# Fitting a helical minibinder to HK97-gp10

A surface that mixes nonpolar patches with long, charged or polar side chains poses a chemical problem: a binder must cover the nonpolar parts without leaving polar groups stripped of water and unpaired. Here that surface belonged to the bacteriophage tail component HK97-gp10, and the binder was a 65-residue miniprotein. All structures and effects on binding are a prediction model's presumably reasonable guesses, not measurements.

Target: MATNVNKSAVAHARQLIRQGQVEKGHGDWSAHQPSTDQENTFIDREGMEAFGKWYLGIETDQADQNKGHYKFPYGDFKRVHRGGLIAAKQRAAQNHYDDIEKAADKLIALIGE

Starting binder: QNHRKLSEKEEDALYLKTFTEVLKERSAERAREIGRPLNDDDEMAVAKEVPGIAFKRFLVAKAQQ

Modelled complex:
Amino acid sequence: MATNVNKSAVAHARQLIRQGQVEKGHGDWSAHQPSTDQENTFIDREGMEAFGKWYLGIETDQADQNKGHYKFPYGDFKRVHRGGLIAAKQRAAQNHYDDIEKAADKLIALIGE
Amino acid sequence: QNHRKLSEKEEDALYLKTFTEVLKERSAERAREIGRPLNDDDEMAVAKEVPGIAFKRFLVAKAQQ
Repeated sequence: MATNVNKSAVAHARQLIRQGQVEKGHGDWSAHQPSTDQENTFIDREGMEAFGKWYLGIETDQADQNKGHYKFPYGDFKRVHRGGLIAAKQRAAQNHYDDIEKAADKLIALIGE
Repeated sequence: QNHRKLSEKEEDALYLKTFTEVLKERSAERAREIGRPLNDDDEMAVAKEVPGIAFKRFLVAKAQQ
């Protein structure tokens, strides 16, 4: 299994941050993390390509039409969550995915600009 | 009284520190609870619970400044 940074998602997150589509509050990413039902609803409405842009990591050994191809959520399909980026950064750090950790860290810094 | 107001930067740092500690602690605790190393599903479950725990701990830590 090879887990790599999803550059399409990084670009998407950067665009949303520059547009001010950010939830900055410390706190309750757990309350706003997409549920499985919300993920499936989003895929049904917007397609897998749009879905994948919300996940900072990809599993290159899985087909890109599988949900399991996309890992490390950072938002709620509307806004970037700073809490989600922090979660992604720390999960990536714990698992030694340096490229994903760096990408999340840069996005967090961009929110602070 | 507002004697312990943190700057936005200080709050961010406190939250990040708290989140990192909770993630590490809960991961280790869960592995001990189930008697095996965490698999991907276990890690995801821990990651989903950590933000809530970390936020509650962060609020307590902030109030004690």

Each design was made from, and compared with, the best so far, called the parent. Edited residues are always the binder's, and the residues they touch are the target's.

## Design 1: Lys48Glu/Phe58Ile

Both edits lay in helix 2, with no contacts to assign because the starting binder could not be placed reliably. Against the target, the variant was predicted to perform worse than the parent. Its placement was also uncertain, so contacts could not explain the result.

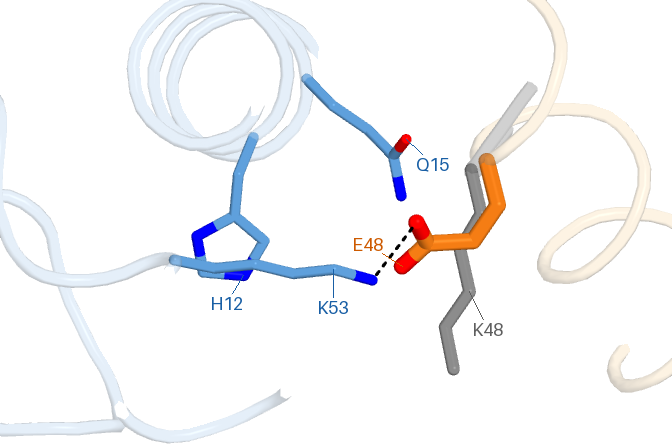
Lys48Glu near target His12, Gln15 and Lys53, with the old binder overlaid on the new pose (old side chain gray, new orange, target residues blue). Throughout, dashed lines are the polar contacts of just the one model drawn; the text counts only contacts that most of the models share.

## Design 2: Glu8Thr/Phe55Tyr

Glu8 in helix 1 and Phe55 in helix 2 likewise had no known partners. These edits yielded a far tighter predicted binder, which became the parent. Tyr55 rested on His26 and Gly27, while Thr8 made no consistent contact. The tyrosine may suit this partly polar loop, though neither edit was tested alone.

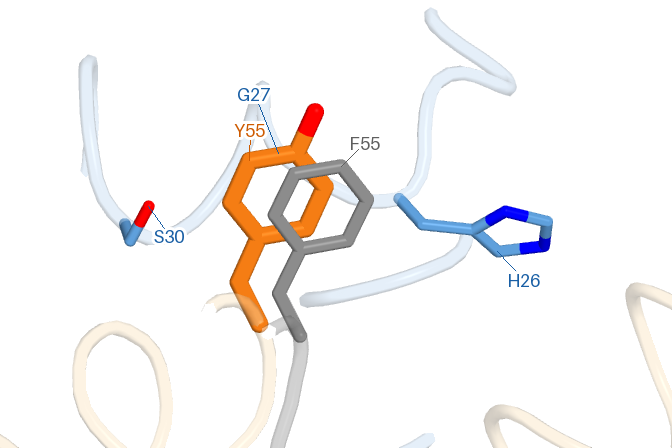
Phe55Tyr with target His26, Gly27 and Ser30.

## Design 3: Tyr15Phe/Phe19Leu

In helix 1, Tyr15 touched His26 and Ile86 and hydrogen-bonded to the His26 backbone; Phe19 covered Ile86, Ala87 and Gln90. Predicted affinity rose, and both edits were carried forward. Phe15 lost the hydrogen bond but added Gly83, and Leu19 kept its predecessor's partners. Binder Asp12 and Leu16 also reached target Ile86, suggesting that closer packing outweighed the lost bond.

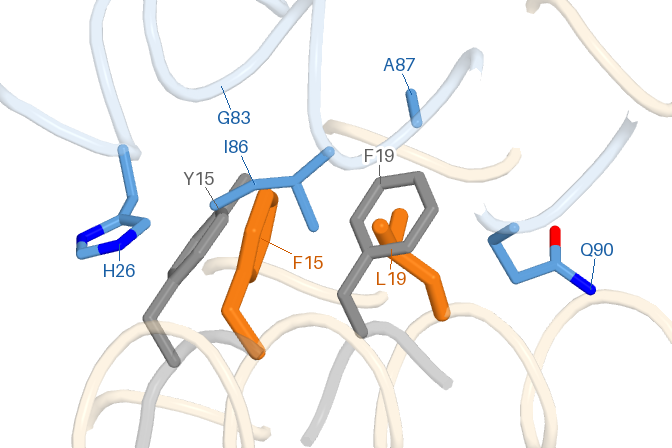
Tyr15Phe/Phe19Leu with target His26, Gly83, Ile86, Ala87 and Gln90.

## Design 4: Glu11Asp/Leu16Tyr

Glu11 grazed His26, and Leu16 lay against Ile86 and Lys89. Modelled binding was about flat, and the parent stayed. Asp11 settled against His26 and Tyr16 added Gln90, but the extra contact brought no evident benefit.

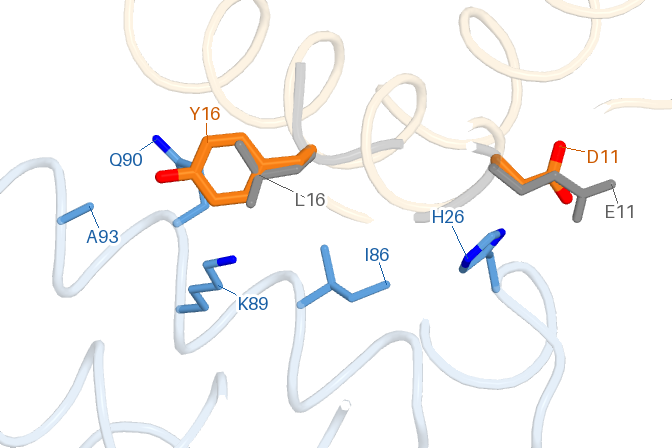
Glu11Asp/Leu16Tyr with target His26, Ile86, Lys89 and Gln90.

## Design 5: Thr20Gln/Leu23Ala/Pro51Tyr

Thr20 touched Gln90, Leu23 brushed Gln90 and Gln94, and Pro51 in helix 2 sat on Trp29 and Ser30. The computed verdict was a roughly equivalent binder. Tyr51 kept both partners, added Gly83 and Ala87, and hydrogen-bonded to the His26 backbone. Binder Phe15 and Leu19 lost Gly83 and Ala87 respectively, so the ring may merely have taken over surface already covered.

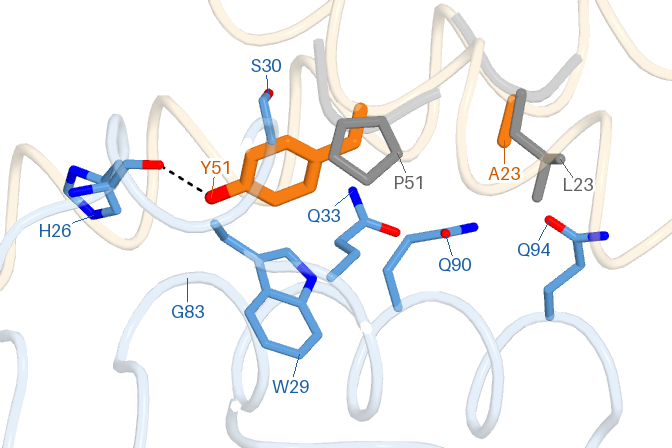
Leu23Ala/Pro51Tyr with target His26, Trp29, Ser30, Gly83, Gln90 and Gln94.

## Design 6: Phe15Thr/Thr20Asn/Asp40Tyr

Phe15 spanned His26, Gly83 and Ile86, Thr20 met Gln90, and Asp40 had no regular partner. The variant was predicted to perform far worse than the parent. Thr15 reached only Ile86. Asn20 hydrogen-bonded to Gln90 and Tyr40 touched Lys71, but these apparently could not replace a ring bridging the target's loop and helix.

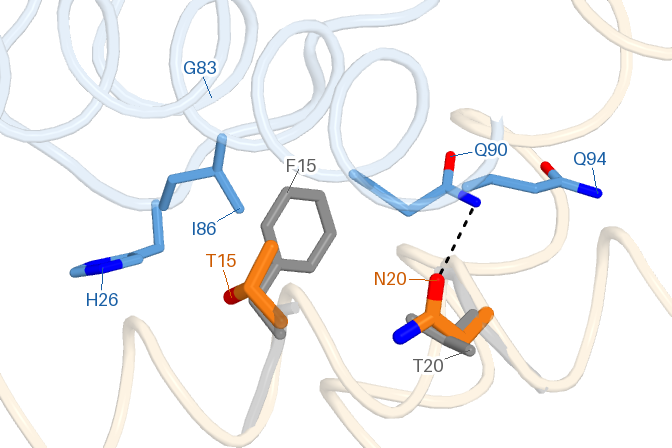
Phe15Thr/Thr20Asn with target His26, Gly83, Ile86 and Gln90.

## Design 7: Leu19Met/Lys48Arg

Leu19 contacted Ile86, Ala87 and Gln90, while the backbone of Lys48 hydrogen-bonded to Gln33. The edits yielded a predicted binder about equal to the parent. Met19 left Ile86 but bonded through its backbone to Gln90; Arg48 kept Gln33 and bonded to the Pro34 backbone. Packing lost elsewhere may have offset these gains.

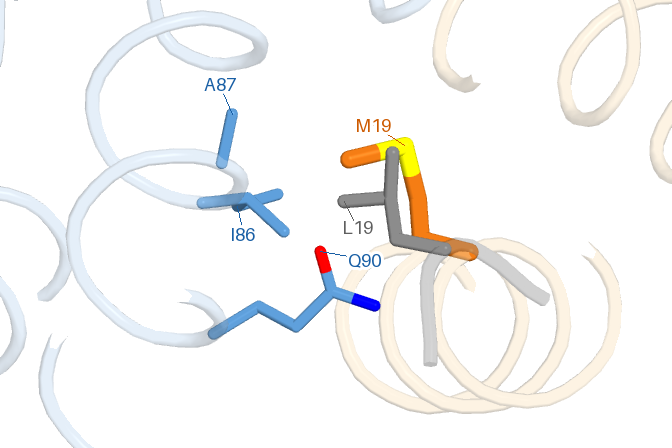
Leu19Met with target Ile86, Ala87 and Gln90.

## Design 8: Glu11Asp/Leu19Lys/Tyr55Trp

Glu11 skimmed His26, Leu19 covered Ile86, Ala87 and Gln90, and Tyr55 lay on His26 and Gly27. Predicted affinity fell sharply, and no reliable pose remained. Asp11 had been tolerated in design 4, which cast suspicion on the charge at a largely nonpolar patch, the bulkier ring at 55, or both.

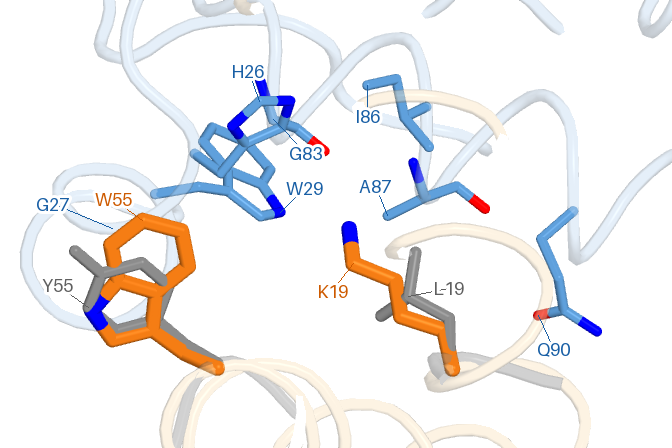
Leu19Lys/Tyr55Trp overlaid on the parent's pose, with target His26, Gly27, Ile86, Ala87 and Gln90.

## Design 9: Ala47Trp/Phe58His

In helix 2, Ala47 touched Arg91 and Phe58 touched His26. Modelled binding went down relative to the parent. Trp47 added Ala87, but His58 only grazed His26, and binder Phe15, Thr20 and Met44 lost contacts. Crowding by tryptophan or thinner cover on the loop could have been responsible.

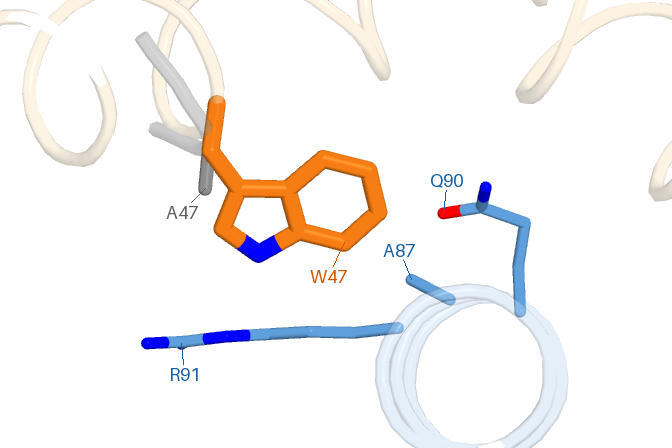
Ala47Trp with target Ala87, Gln90 and Arg91.

## Design 10: Phe15Gln/Ala47Trp/Phe58Ser

Both phenylalanines contacted His26, with Phe15 also on Gly83 and Ile86; Ala47 met Arg91. The computed verdict was an impaired binder. Gln15 kept His26 and Ile86, and Trp47 spread onto Ala87 and Gln90. However, Ser58 and binder Tyr55 both left His26, so loss of aromatic packing there was a plausible cause.

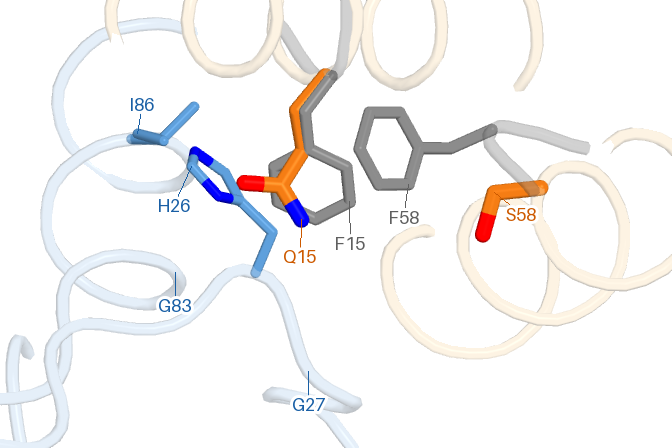
Phe15Gln/Phe58Ser with target His26, Gly27, Gly83 and Ile86.

## Design 11: Leu16Pro/Thr20Val

Leu16 leaned on Ile86 and Lys89, and Thr20 on Gln90. The variant was predicted to perform far worse and could not be placed with confidence. Proline lacks the amide hydrogen needed for helical hydrogen bonding, so it probably disturbed helix 1, although valine may have contributed.

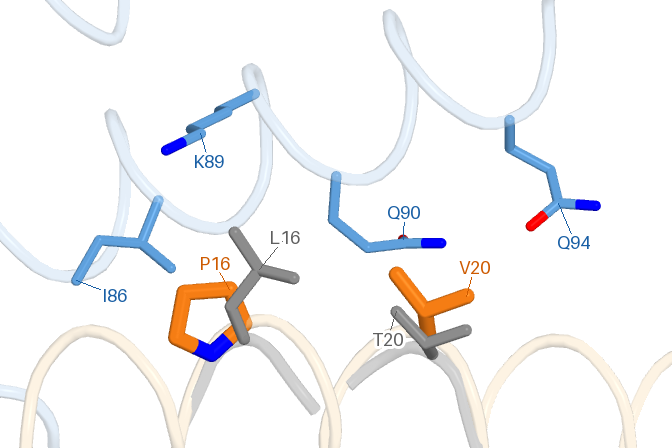
Leu16Pro/Thr20Val overlaid on the parent's pose, with target Ile86, Lys89 and Gln90.

## Design 12: Lys48Leu/Phe58Tyr

Lys48 bonded through its backbone to Gln33, and Phe58 rested on His26. These edits yielded a looser predicted binder. Leu48 preserved the backbone bond and Tyr58 added a hydrogen bond to His26, while binder Ala47 parted from target Arg91. Those small shifts did not clearly explain the decline.

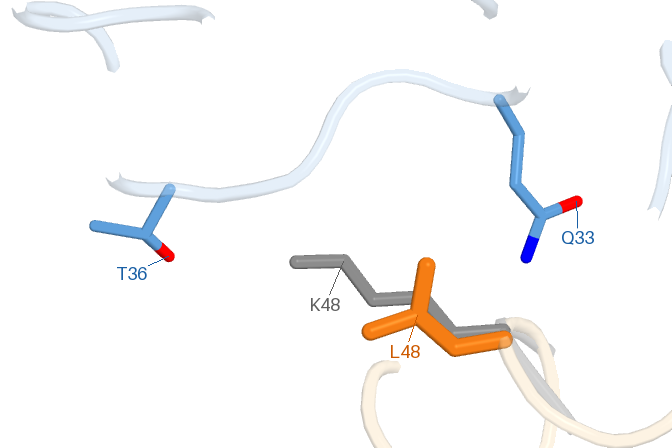
Lys48Leu with target Gln33 and Thr36.

## Design 13: Glu11Ala/Leu16Lys/Ala47Ser

Glu11 brushed His26, Leu16 touched Ile86 and Lys89, and Ala47 sat against Arg91. Predicted affinity showed a large loss. Lys16 kept both partners and added Gln90, whereas Ser47 scarcely reached Arg91. Placing a positive charge beside target Lys89 may have been costly, as may the weaker packing at 47.

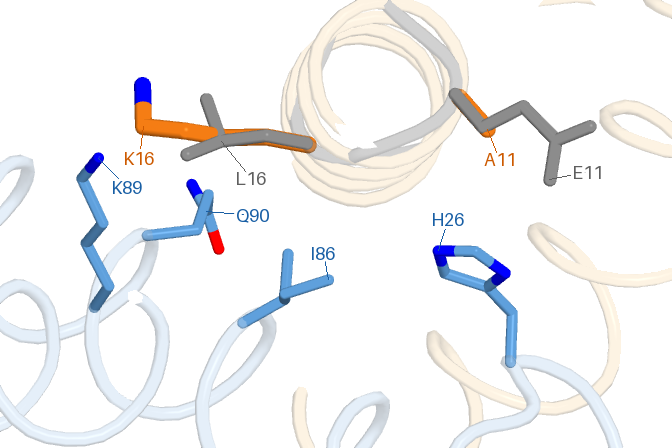
Glu11Ala/Leu16Lys with target His26, Ile86, Lys89 and Gln90.

## Design 14: Thr8His/Pro51Gln/Phe58Ser

In this parent, Thr8 touched Glu113, Pro51 lay on Trp29 and Ser30, and Phe58 met His26. Modelled binding went far down, leaving no dependable pose. Replacing two nonpolar contacts in helix 2 with polar groups was a possible cause, inseparable from the edit at 8.

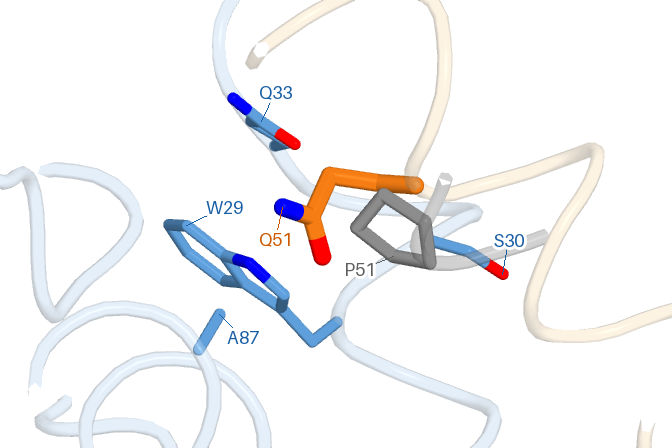
Pro51Gln with target Trp29, Ser30, Gln33 and Ala87.

## Design 15: Leu16Gly/Phe58Tyr

Leu16 contacted Ile86 and Lys89, and Phe58 contacted His26. The computed verdict was a binder about equal to the parent. Gly16 only skimmed Ile86 and Gln90, while Tyr58 again hydrogen-bonded to His26. New contacts, including a salt bridge from binder Lys48 to target Glu39, may have compensated; a large side chain at 16 seemed dispensable.

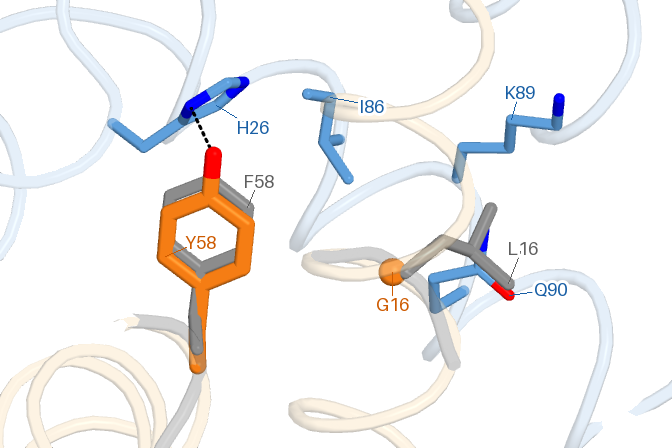
Leu16Gly/Phe58Tyr with target His26, Ile86, Lys89 and Gln90.

## Design 16: Glu11Lys/Leu16Ala/Leu19Phe

Glu11 grazed His26, Leu16 met Ile86 and Lys89, and Leu19 covered Ile86, Ala87 and Gln90. The variant was predicted to perform better and became the parent. Lys11 remained peripheral, Ala16 touched Gln90, and Phe19 lay across Ala87, Gln90 and Arg91. Binder Thr8 gained a hydrogen bond to target Glu113, and binder Asp40 a salt bridge to target Lys71. Shrinking residue 16 may have let the restored ring, one turn away, seat differently.

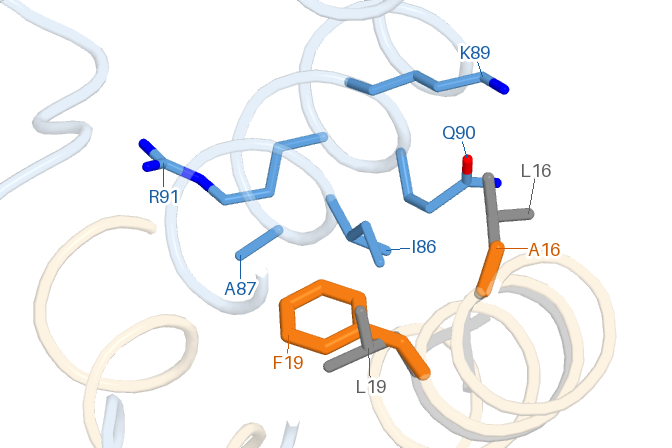
Leu16Ala/Leu19Phe with target Ile86, Ala87, Lys89, Gln90 and Arg91.

## Design 17: Asp12Glu/Lys24Leu/Gly52Leu

Asp12 hydrogen-bonded to His26, formed a salt bridge with Arg82 and touched Ile86. Lys24 just reached Gln94, as Gly52 did Ser30. The edits yielded a far looser predicted binder with no trustworthy pose. A longer acid may have misaligned the polar network, or leucine may not have fitted glycine's space.

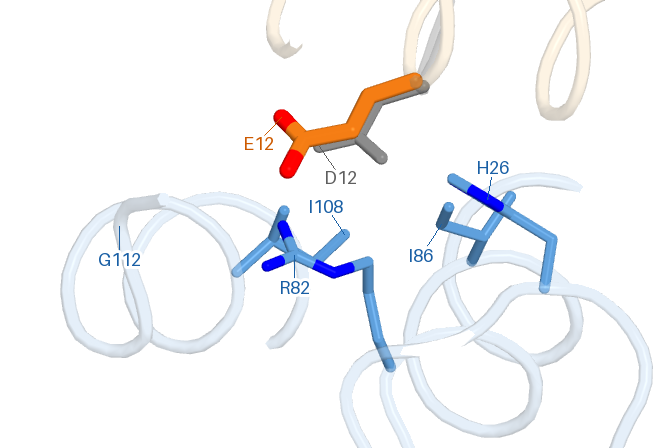
Asp12Glu overlaid on the parent's pose, with target His26, Arg82 and Ile86.

## Design 18: Lys24Pro/Glu43Leu/Met44Asp

Lys24 brushed Gln94, Glu43 brushed Asn95, and Met44 had no stable partner. Modelled binding dropped steeply. Asp44 formed salt bridges with Lys71 and Arg91, but binder Asp40 lost the former partner and binder Phe19 the latter. The new pairs may simply have displaced useful contacts, while proline probably strained helix 1.

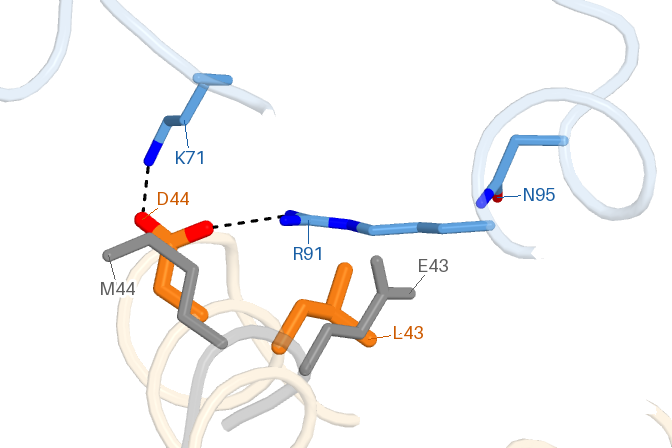
Glu43Leu/Met44Asp with target Lys71, Arg91 and Asn95.

## What this target wants from a binder

Design 16 was the best overall, with a confidently modelled interface and far better predicted binding than the start. It carried Glu8Thr/Glu11Lys/Tyr15Phe/Leu16Ala/Phe55Tyr, position 19 having returned to phenylalanine.

Final binder: QNHRKLSTKEKDALFAKTFTEVLKERSAERAREIGRPLNDDDEMAVAKEVPGIAYKRFLVAKAQQ

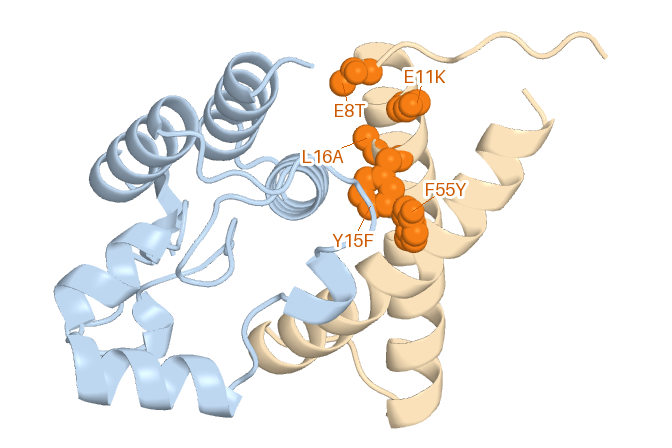
The final complex, with the target pale blue, the binder pale orange and side chains that differ from the start as orange spheres.

Because edits always came in groups, preferences at single positions are inferences. The predictions favored aromatic rings around target His26: binder Phe15, which also reached target Ile86, Tyr55, and Phe58, where tyrosine was sometimes tolerated. Against target Ala87 and Gln90 they favored a nonpolar side chain at 19, with phenylalanine beside a small Ala16 in the best combination. Binder Ala47 fitted against target Arg91, and binder Pro51 covered target Trp29, where tyrosine was also tolerated.

Around this core, the favored design paired binder Asp12 with target His26 and Arg82, binder Asp40 with target Lys71, and binder Thr8 and Thr20 with target Glu113 and Gln90 respectively. Lysine or arginine suited position 48, beside target Gln33.

The predictions disfavored designs with proline within helix 1, lysine at 16 or 19, nonaromatic polar residues at 15 or 58, or added bulk at 12, 47, 52 or 55. They generally favored preserving the helices and the existing core over collecting extra hydrogen bonds or salt bridges.